The starting design is a 91-residue minibinder that lays two helices against a bacterial HTH hxlR-type domain-containing protein.

Target sequence: MASFDLLGRRWTLRIVCELSKEPLGFSELRRRASNMSKSVLSLRLHELVEAKVVHRDEASSAYSLTPLGKSLYLALEPLFTWSNEWAAALGADPDDSHHSEPA

Starting binder: HKIEELKAEIKDIQKDLAKKMKKMAKDILKQMKKVEKVAKKVEAGEGGEAAKKELKKENDKFMDMLEDALQVFVKYMRKITKTEREIKANQ

Modelled complex:
Amino acid sequence: MASFDLLGRRWTLRIVCELSKEPLGFSELRRRASNMSKSVLSLRLHELVEAKVVHRDEASSAYSLTPLGKSLYLALEPLFTWSNEWAAALGADPDDSHHSEPA
Amino acid sequence: HKIEELKAEIKDIQKDLAKKMKKMAKDILKQMKKVEKVAKKVEAGEGGEAAKKELKKENDKFMDMLEDALQVFVKYMRKITKTEREIKANQ
Repeated sequence: MASFDLLGRRWTLRIVCELSKEPLGFSELRRRASNMSKSVLSLRLHELVEAKVVHRDEASSAYSLTPLGKSLYLALEPLFTWSNEWAAALGADPDDSHHSEPA
Repeated sequence: HKIEELKAEIKDIQKDLAKKMKKMAKDILKQMKKVEKVAKKVEAGEGGEAAKKELKKENDKFMDMLEDALQVFVKYMRKITKTEREIKANQ
């Protein structure tokens, strides 16, 4: 049972989590999201921008969380922390991409 | 009256979203309790590998429920954004 499945096919969660760390361009975001398909990532980012969860800066082409996206991440972060705490206690680290390191 | 119809549509979308998010939140909380129960069993050394497999299964289900809730939220926010654009186009 591979712990990489924790955020594997959970593209929306993965994108929100990665962008919570810093703004990212398309290529870097794709690489951090386990090289997900370009078409899948493009579609998900378009949907998130259209939902006003993500903003794309036209000058830099970087993606970032909007205030709404940040609020969503803040609601989710305690759940990730809670999940990681029992995973660590049990010797089954679900996924290092959650990072416990503060920014 | 087109703008008034579009505003009413937004209110309907918001009502439906609130109902869906409320139900999903309740289901997520139930799943969290299930994960916690299995995690405590594993932490106490009970059930061996079968309990560890159950914990991974239940946590995967929990994470899938979080993803589904986010996708529903995004879907409804996209509908609202499209309708707001139509209102602006008619002003």

The binder's first helix rests on target Leu79, Trp82, Trp86 and Leu90. Its second helix runs from that hydrophobic patch past target Arg10, Thr12 and Leu13, ending beside target Glu47, Glu50, Ala51 and Lys52.

Each round makes substitutions in the parent, the best binder so far. The structures, like every gain, loss and tie described here, are computed rather than measured.

## Round 1: Asp64Asn/Arg78Tyr

Relative to the parent, Asp64Asn/Arg78Tyr is predicted to make a poorer binder. Asn64 keeps a hydrogen bond to target Arg10 where Asp64 had a salt bridge. Tyr78 touches only target Glu50, giving up Arg78's salt bridges to target Glu47 and Glu50 and its packing against target Glu47 and Ala51. Either change could be responsible.

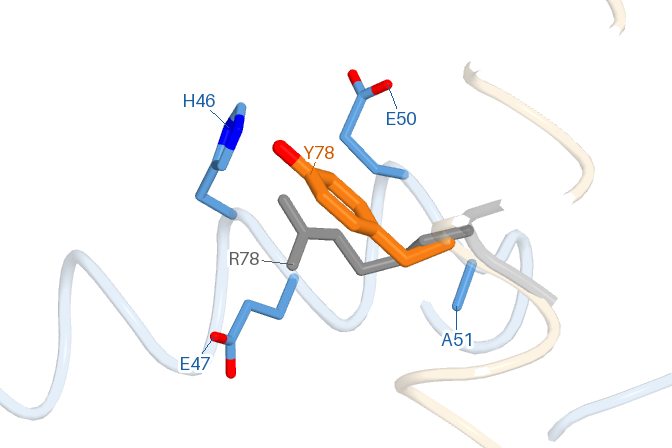
Arg78Tyr, with the old side chain in gray, the new one in orange, and target Glu47, Glu50 and Ala51 in blue. Dashes in these pictures mark polar contacts in a single prediction; only those that persist from model to model count as bonds in the text.

## Round 2: Leu66Tyr/Glu67Phe

With Leu66Tyr/Glu67Phe, modelled binding drops sharply. In the parent, Leu66 lies against target Leu13 and Leu79, while Glu67 hydrogen-bonds to the backbone of target Thr12 and Leu13 and to that threonine's side chain. Phenylalanine cannot make those bonds, but the variant has no reliable pose to confirm the cause.

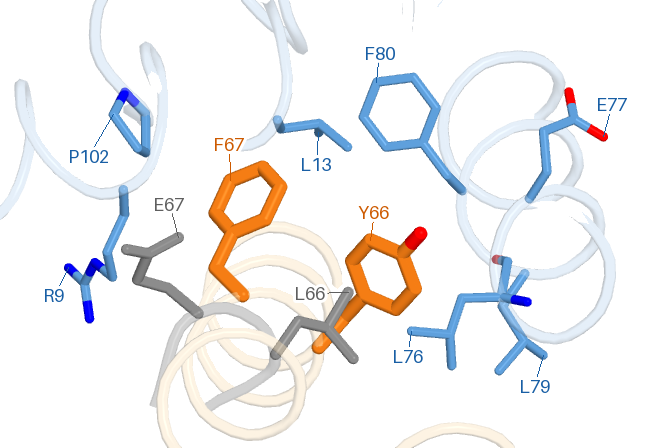
Leu66Tyr/Glu67Phe with target Leu13, Leu76, Leu79 and Phe80.

## Round 3: Asp64Glu/Glu67Arg

Predicted affinity following Asp64Glu/Glu67Arg turns out much lower. Both original acids sit against target Arg10, so an arginine at 67 may bring like charges together. The variant cannot be placed with confidence, leaving its contacts unknown.

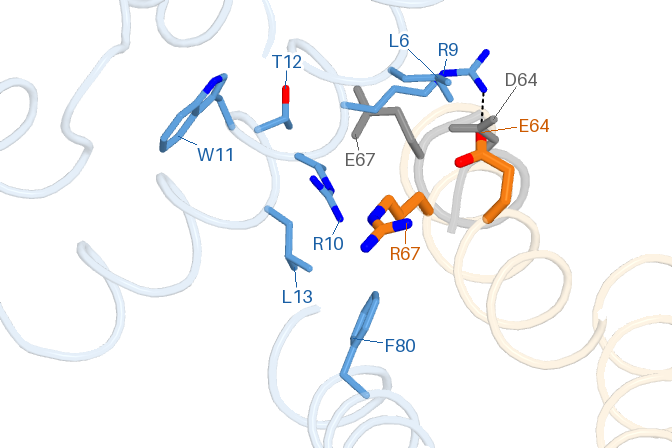
Asp64Glu/Glu67Arg with target Arg9, Arg10, Thr12 and Leu13.

## Round 4: Ala39Val/Glu67Leu

Under Ala39Val/Glu67Leu, computed affinity goes down steeply. Val39 touches target Trp86, as alanine did. Leu67 finds packing on target Arg9, Arg10, Leu13 and Phe80, but glutamate's hydrogen bonds vanish, and binder Asp60 and Met63 lose hold of target Arg10. Hydrophobic contact seems a poor replacement for this polar network.

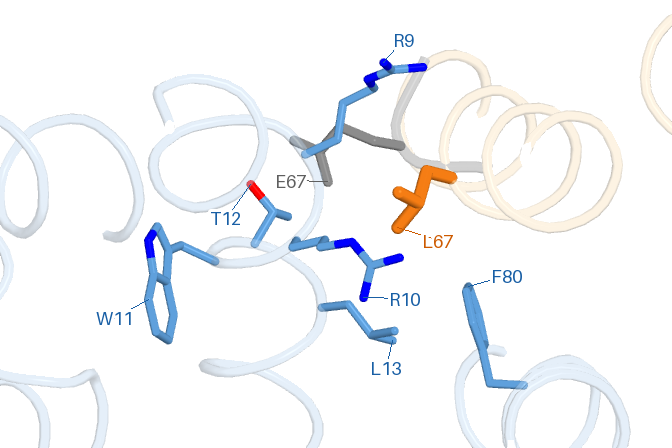
Glu67Leu with target Arg9, Arg10, Leu13 and Phe80.

## Round 5: Glu67Lys/Met77Ala

My read on Glu67Lys/Met77Ala is a large predicted loss in affinity. Lysine cannot accept the hydrogen bonds that Glu67 does, and alanine shortens a side chain that reached target Ala51. With no dependable pose, these remain possible explanations.

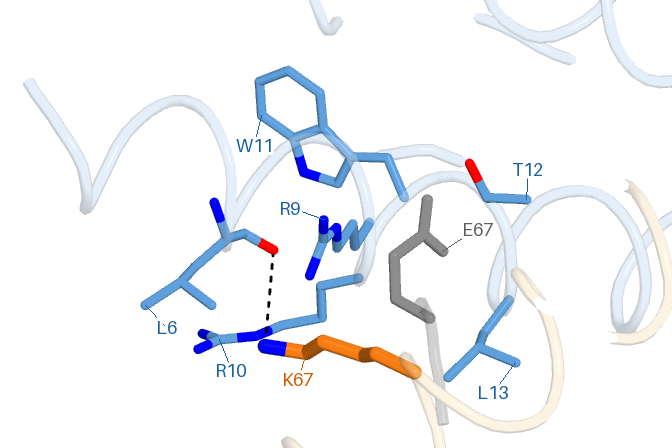
Glu67Lys with target Arg10, Thr12 and Leu13.

## Round 6: Val42Ile/Leu66Ile

The Val42Ile/Leu66Ile variant's modelled grip is about as tight as before, so the parent stays. Ile42 still meets target Leu90, and Ile66 keeps target Leu13 and Leu79 while adding target Leu76. Both sites appear to tolerate a similar hydrophobic side chain.

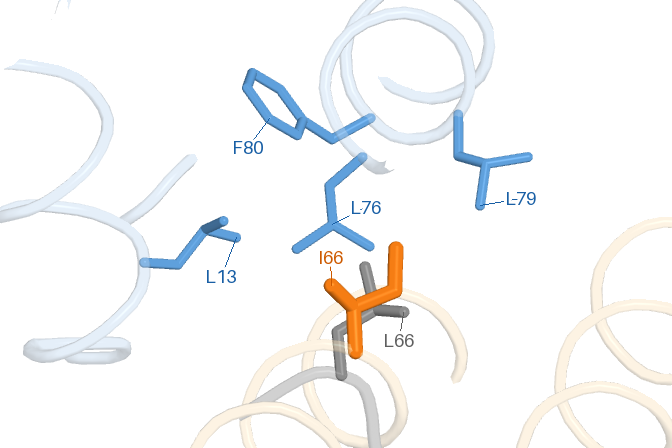
Leu66Ile with target Leu13, Leu76 and Leu79.

## Round 7: Phe62Leu/Gln71Lys

Phe62Leu/Gln71Lys gives a binder predicted to be roughly equivalent to the parent, and is not kept. Phe62 rested on target Leu79 and Trp82, whereas leucine only grazes target Trp82 and Ser83. Position 71 goes from brushing target Thr12 to sitting near the like-charged target Arg44. Binder Glu36 picks up target Trp82, but the contacts do not readily explain the tie.

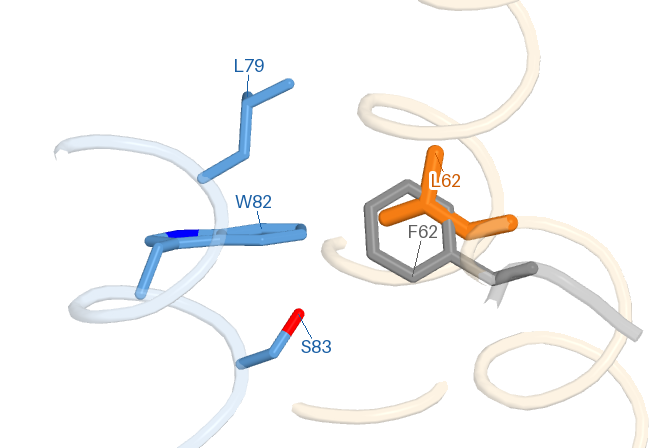
Phe62Leu with target Leu79, Trp82 and Ser83.

## Round 8: Met77Gln/Arg78Met

With Met77Gln/Arg78Met, modelled binding rises, and this becomes the parent. Gln77 keeps the contact with target Ala51. Met78 loses arginine's salt bridges but still lies across target Glu47, Glu50 and Ala51, coverage that tyrosine lacked in round 1. Fit may matter more than charge here, though neither substitution is tested alone.

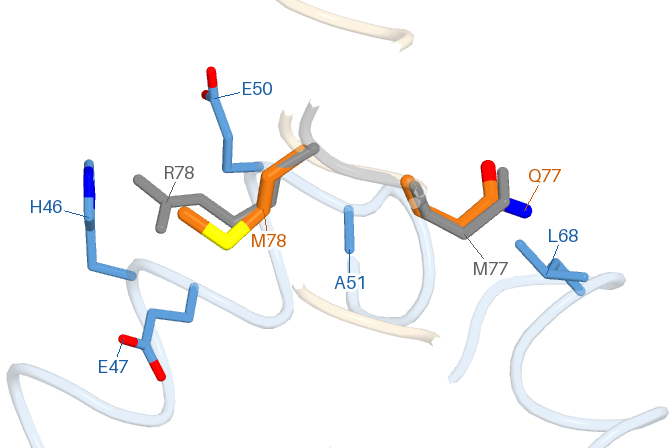
Met77Gln/Arg78Met with target Glu47, Glu50, Ala51 and Leu68.

## Round 9: Glu36Ser/Gln77Arg

Computed affinity following Glu36Ser/Gln77Arg is essentially unchanged, and the parent stands. Position 36 only skims target Trp82 with either side chain. Arg77 keeps target Ala51 and also reaches target Leu68, without evident benefit.

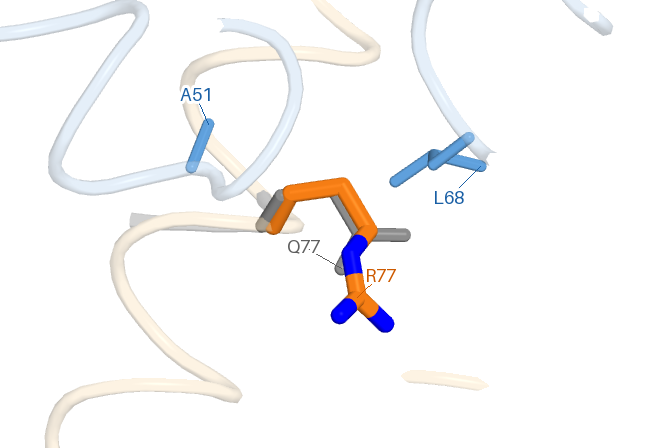
Gln77Arg with target Ala51 and Leu68.

## Round 10: Glu67Asp/Val74Ala

Under Glu67Asp/Val74Ala, predicted affinity falls a long way. Asp67 retains the charge and the bonds to the target backbone, but loses the hydrogen bond and packing with the target Thr12 side chain. Ala74 hardly reaches the surface, where valine sat against target Glu47 and Ala51. Lost reach at either position could account for the fall.

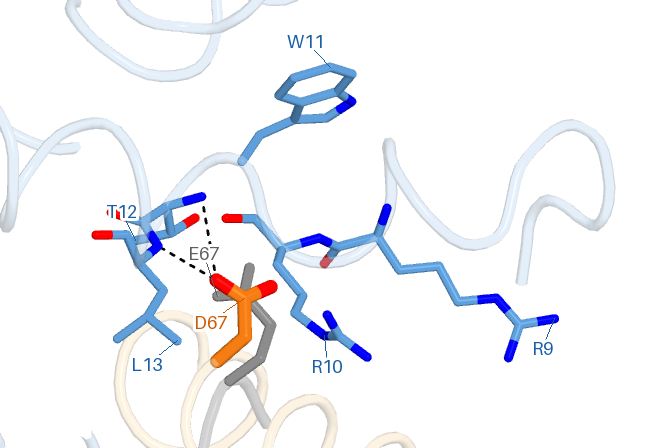
Glu67Asp with target Arg10, Thr12 and Leu13.

## Round 11: Leu29Ala/Glu43Leu

Leu29Ala/Glu43Leu reads as a gain in predicted affinity, and both substitutions carry forward. Position 29 has no consistent target contact before or after. Glu43 had none either, but Leu43 settles against target Trp86. Covering that aromatic ring is a plausible reason, although an indirect effect of Ala29 remains possible.

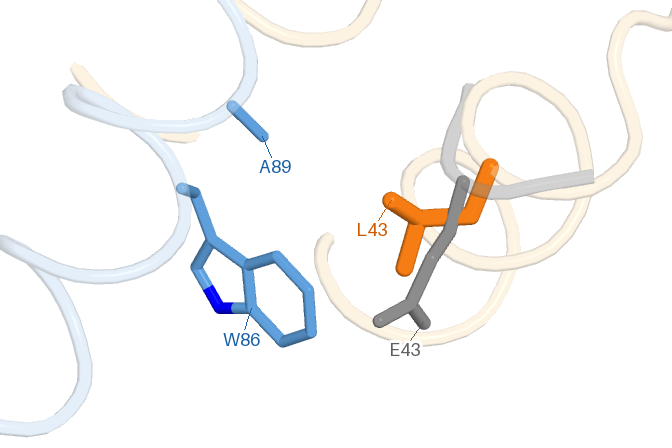
Glu43Leu with target Trp86 and Ala89.

## Round 12: Met32Val/Glu67Val

The Met32Val/Glu67Val variant's computed grip is far looser than before. Val32 keeps target Trp82 but no longer reaches target Leu79. Val67 touches target Arg9, Arg10 and Leu13 without any of glutamate's hydrogen bonds, echoing leucine in round 4.

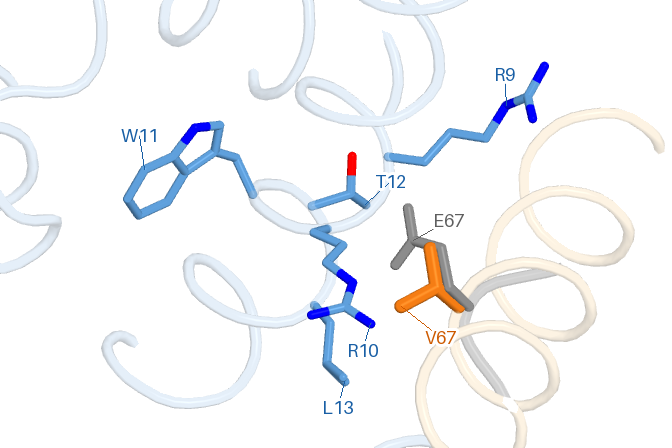
Glu67Val with target Arg9, Arg10, Thr12 and Leu13.

## Round 13: Leu70Trp/Val74Asp

Relative to the parent, Leu70Trp/Val74Asp is expected to make a much poorer binder. Tryptophan may crowd the spot where Leu70 meets target Thr12 and Leu13, and aspartate puts a negative charge where Val74 touched target Glu47. No trustworthy pose is available to check either idea.

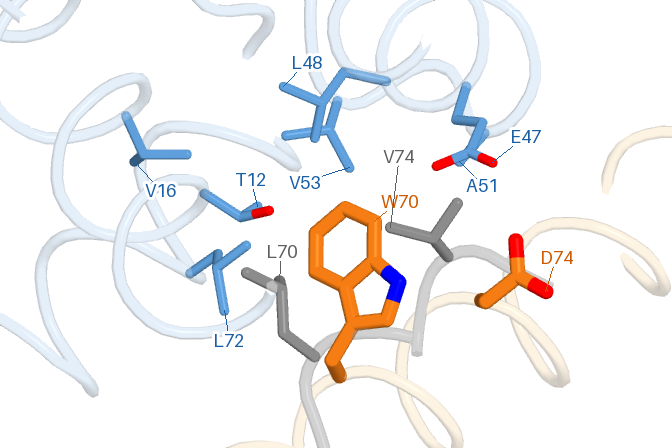
Leu70Trp/Val74Asp with target Thr12, Glu47, Ala51 and Leu72.

## Round 14: Ala39Gly/Asp60Asn

With Ala39Gly/Asp60Asn, modelled binding rises, giving a new parent. Gly39 has little contact with target Trp86 compared with alanine, while binder Glu36 now leans on that residue. Asn60 keeps the backbone hydrogen bond with target Arg10 but loses the salt bridge. These contacts do not clearly explain the gain.

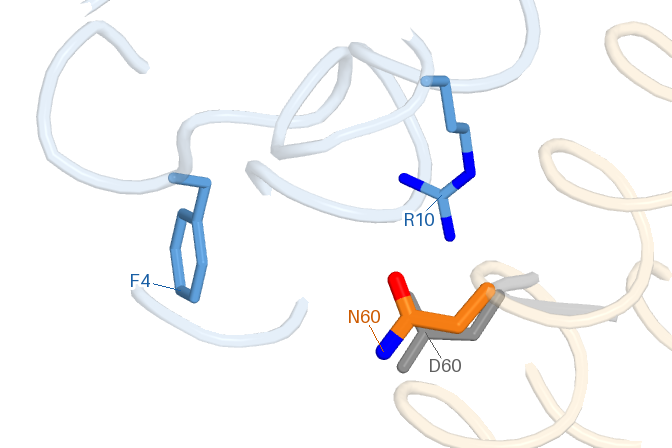
Asp60Asn with target Phe4 and Arg10.

## Round 15: Asn59Tyr/Glu67Ile

Predicted affinity following Asn59Tyr/Glu67Ile turns out far lower. Tyr59 still touches target Ser83 but lacks asparagine's hydrogen bonds to it. Ile67 contacts only target Arg10, letting go of target Thr12 and Leu13. Losing polar anchors at both sites probably contributes.

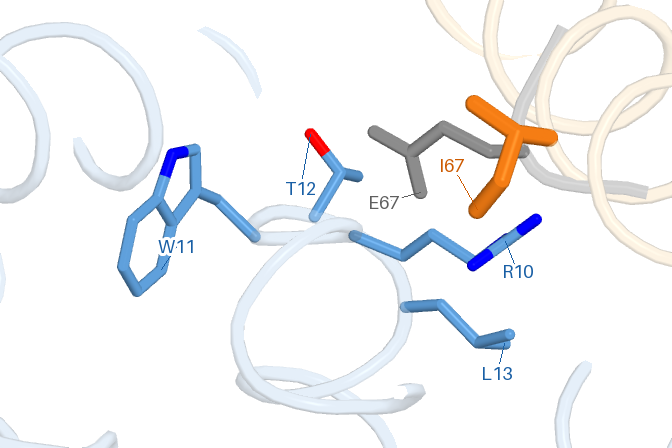
Glu67Ile with target Arg10, Thr12 and Leu13.

## Round 16: Gln77Arg/Glu84Tyr

Under Gln77Arg/Glu84Tyr, computed affinity holds about steady, and the parent is retained. Arg77 again adds target Leu68. Tyr84 gives up the salt bridge to target Lys52 and finds no lasting replacement, suggesting that this bridge is dispensable.

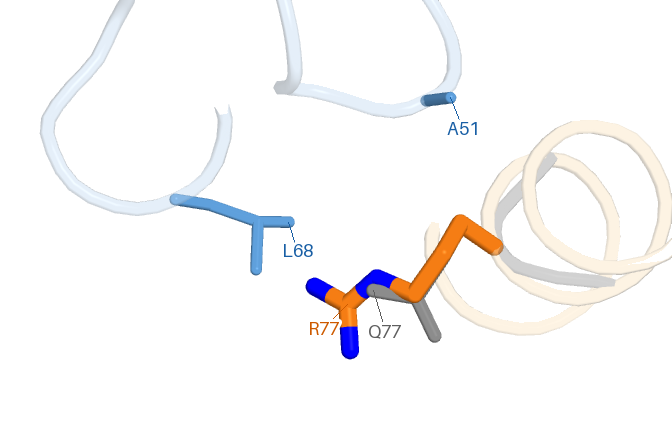
Gln77Arg with target Ala51 and Leu68.

## Round 17: Gly39Tyr/Met63Ile

My read on Gly39Tyr/Met63Ile is a large loss in predicted affinity. Tyr39 lands on target Trp86 while binder Glu36 and Leu43 lose it, as though the big ring props the helix away. Ile63 keeps target Arg10 and Ser83 but misses target Leu6 and Phe80, which the longer methionine reached. Either could be to blame.

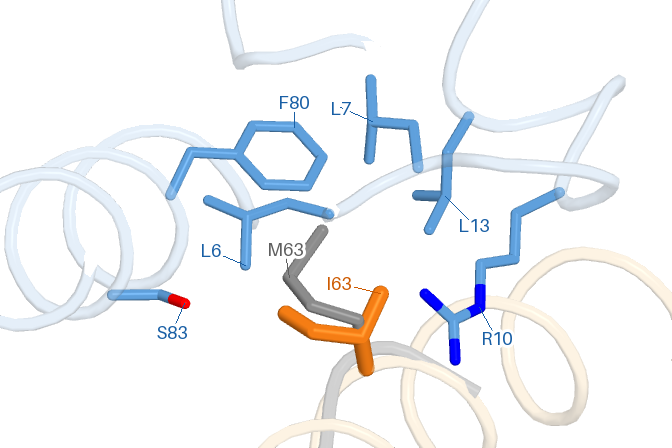
Met63Ile with target Leu6, Arg10, Phe80 and Ser83.

## What this target wants

The best design is the round 14 parent, predicted to bind far better than the start. It carries Leu29Ala/Ala39Gly/Glu43Leu/Asp60Asn/Met77Gln/Arg78Met.

Final binder: HKIEELKAEIKDIQKDLAKKMKKMAKDIAKQMKKVEKVGKKVLAGEGGEAAKKELKKENNKFMDMLEDALQVFVKYQMKITKTEREIKANQ

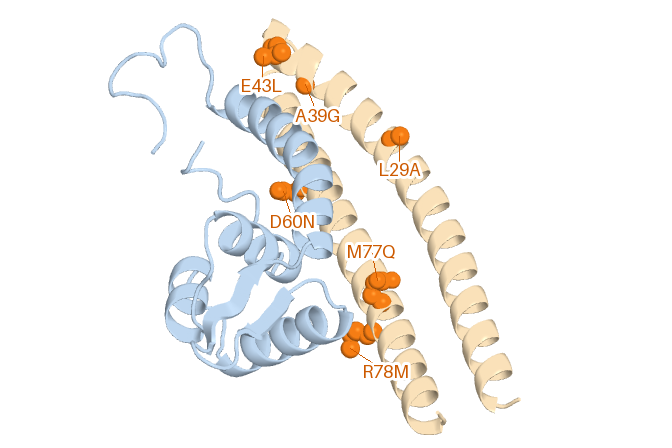
The final complex, with the target in pale blue, the binder in pale orange and the side chains that differ from the start as orange spheres.

Above all, the predictions favor glutamate at binder position 67, whose length and carboxylate suit the backbone of target Thr12 and Leu13 and the threonine's hydroxyl. It is never changed alone, but every variant replacing it fares far worse, even with aspartate.

Around that anchor, they favor hydrophobic binder side chains: Met32 and Leu43 on target Trp82 and Trp86, a long Met63 reaching target Phe80, leucine or isoleucine at 66, and Leu70, Val74 and Met78 along the second helix. A small residue at 39 and a hydrogen-bonding Asn59 also belong to the favored pattern, though all these preferences are inferred from paired substitutions.

Position 77 accepts several long side chains, and the salt bridges from binder positions 60, 78 and 84 look optional. The predictions argue against replacing Glu67 and, more tentatively, against bulky rings at 39, 66 or 70, shorter side chains at 32, 63 or 74, and an acid facing target Glu47.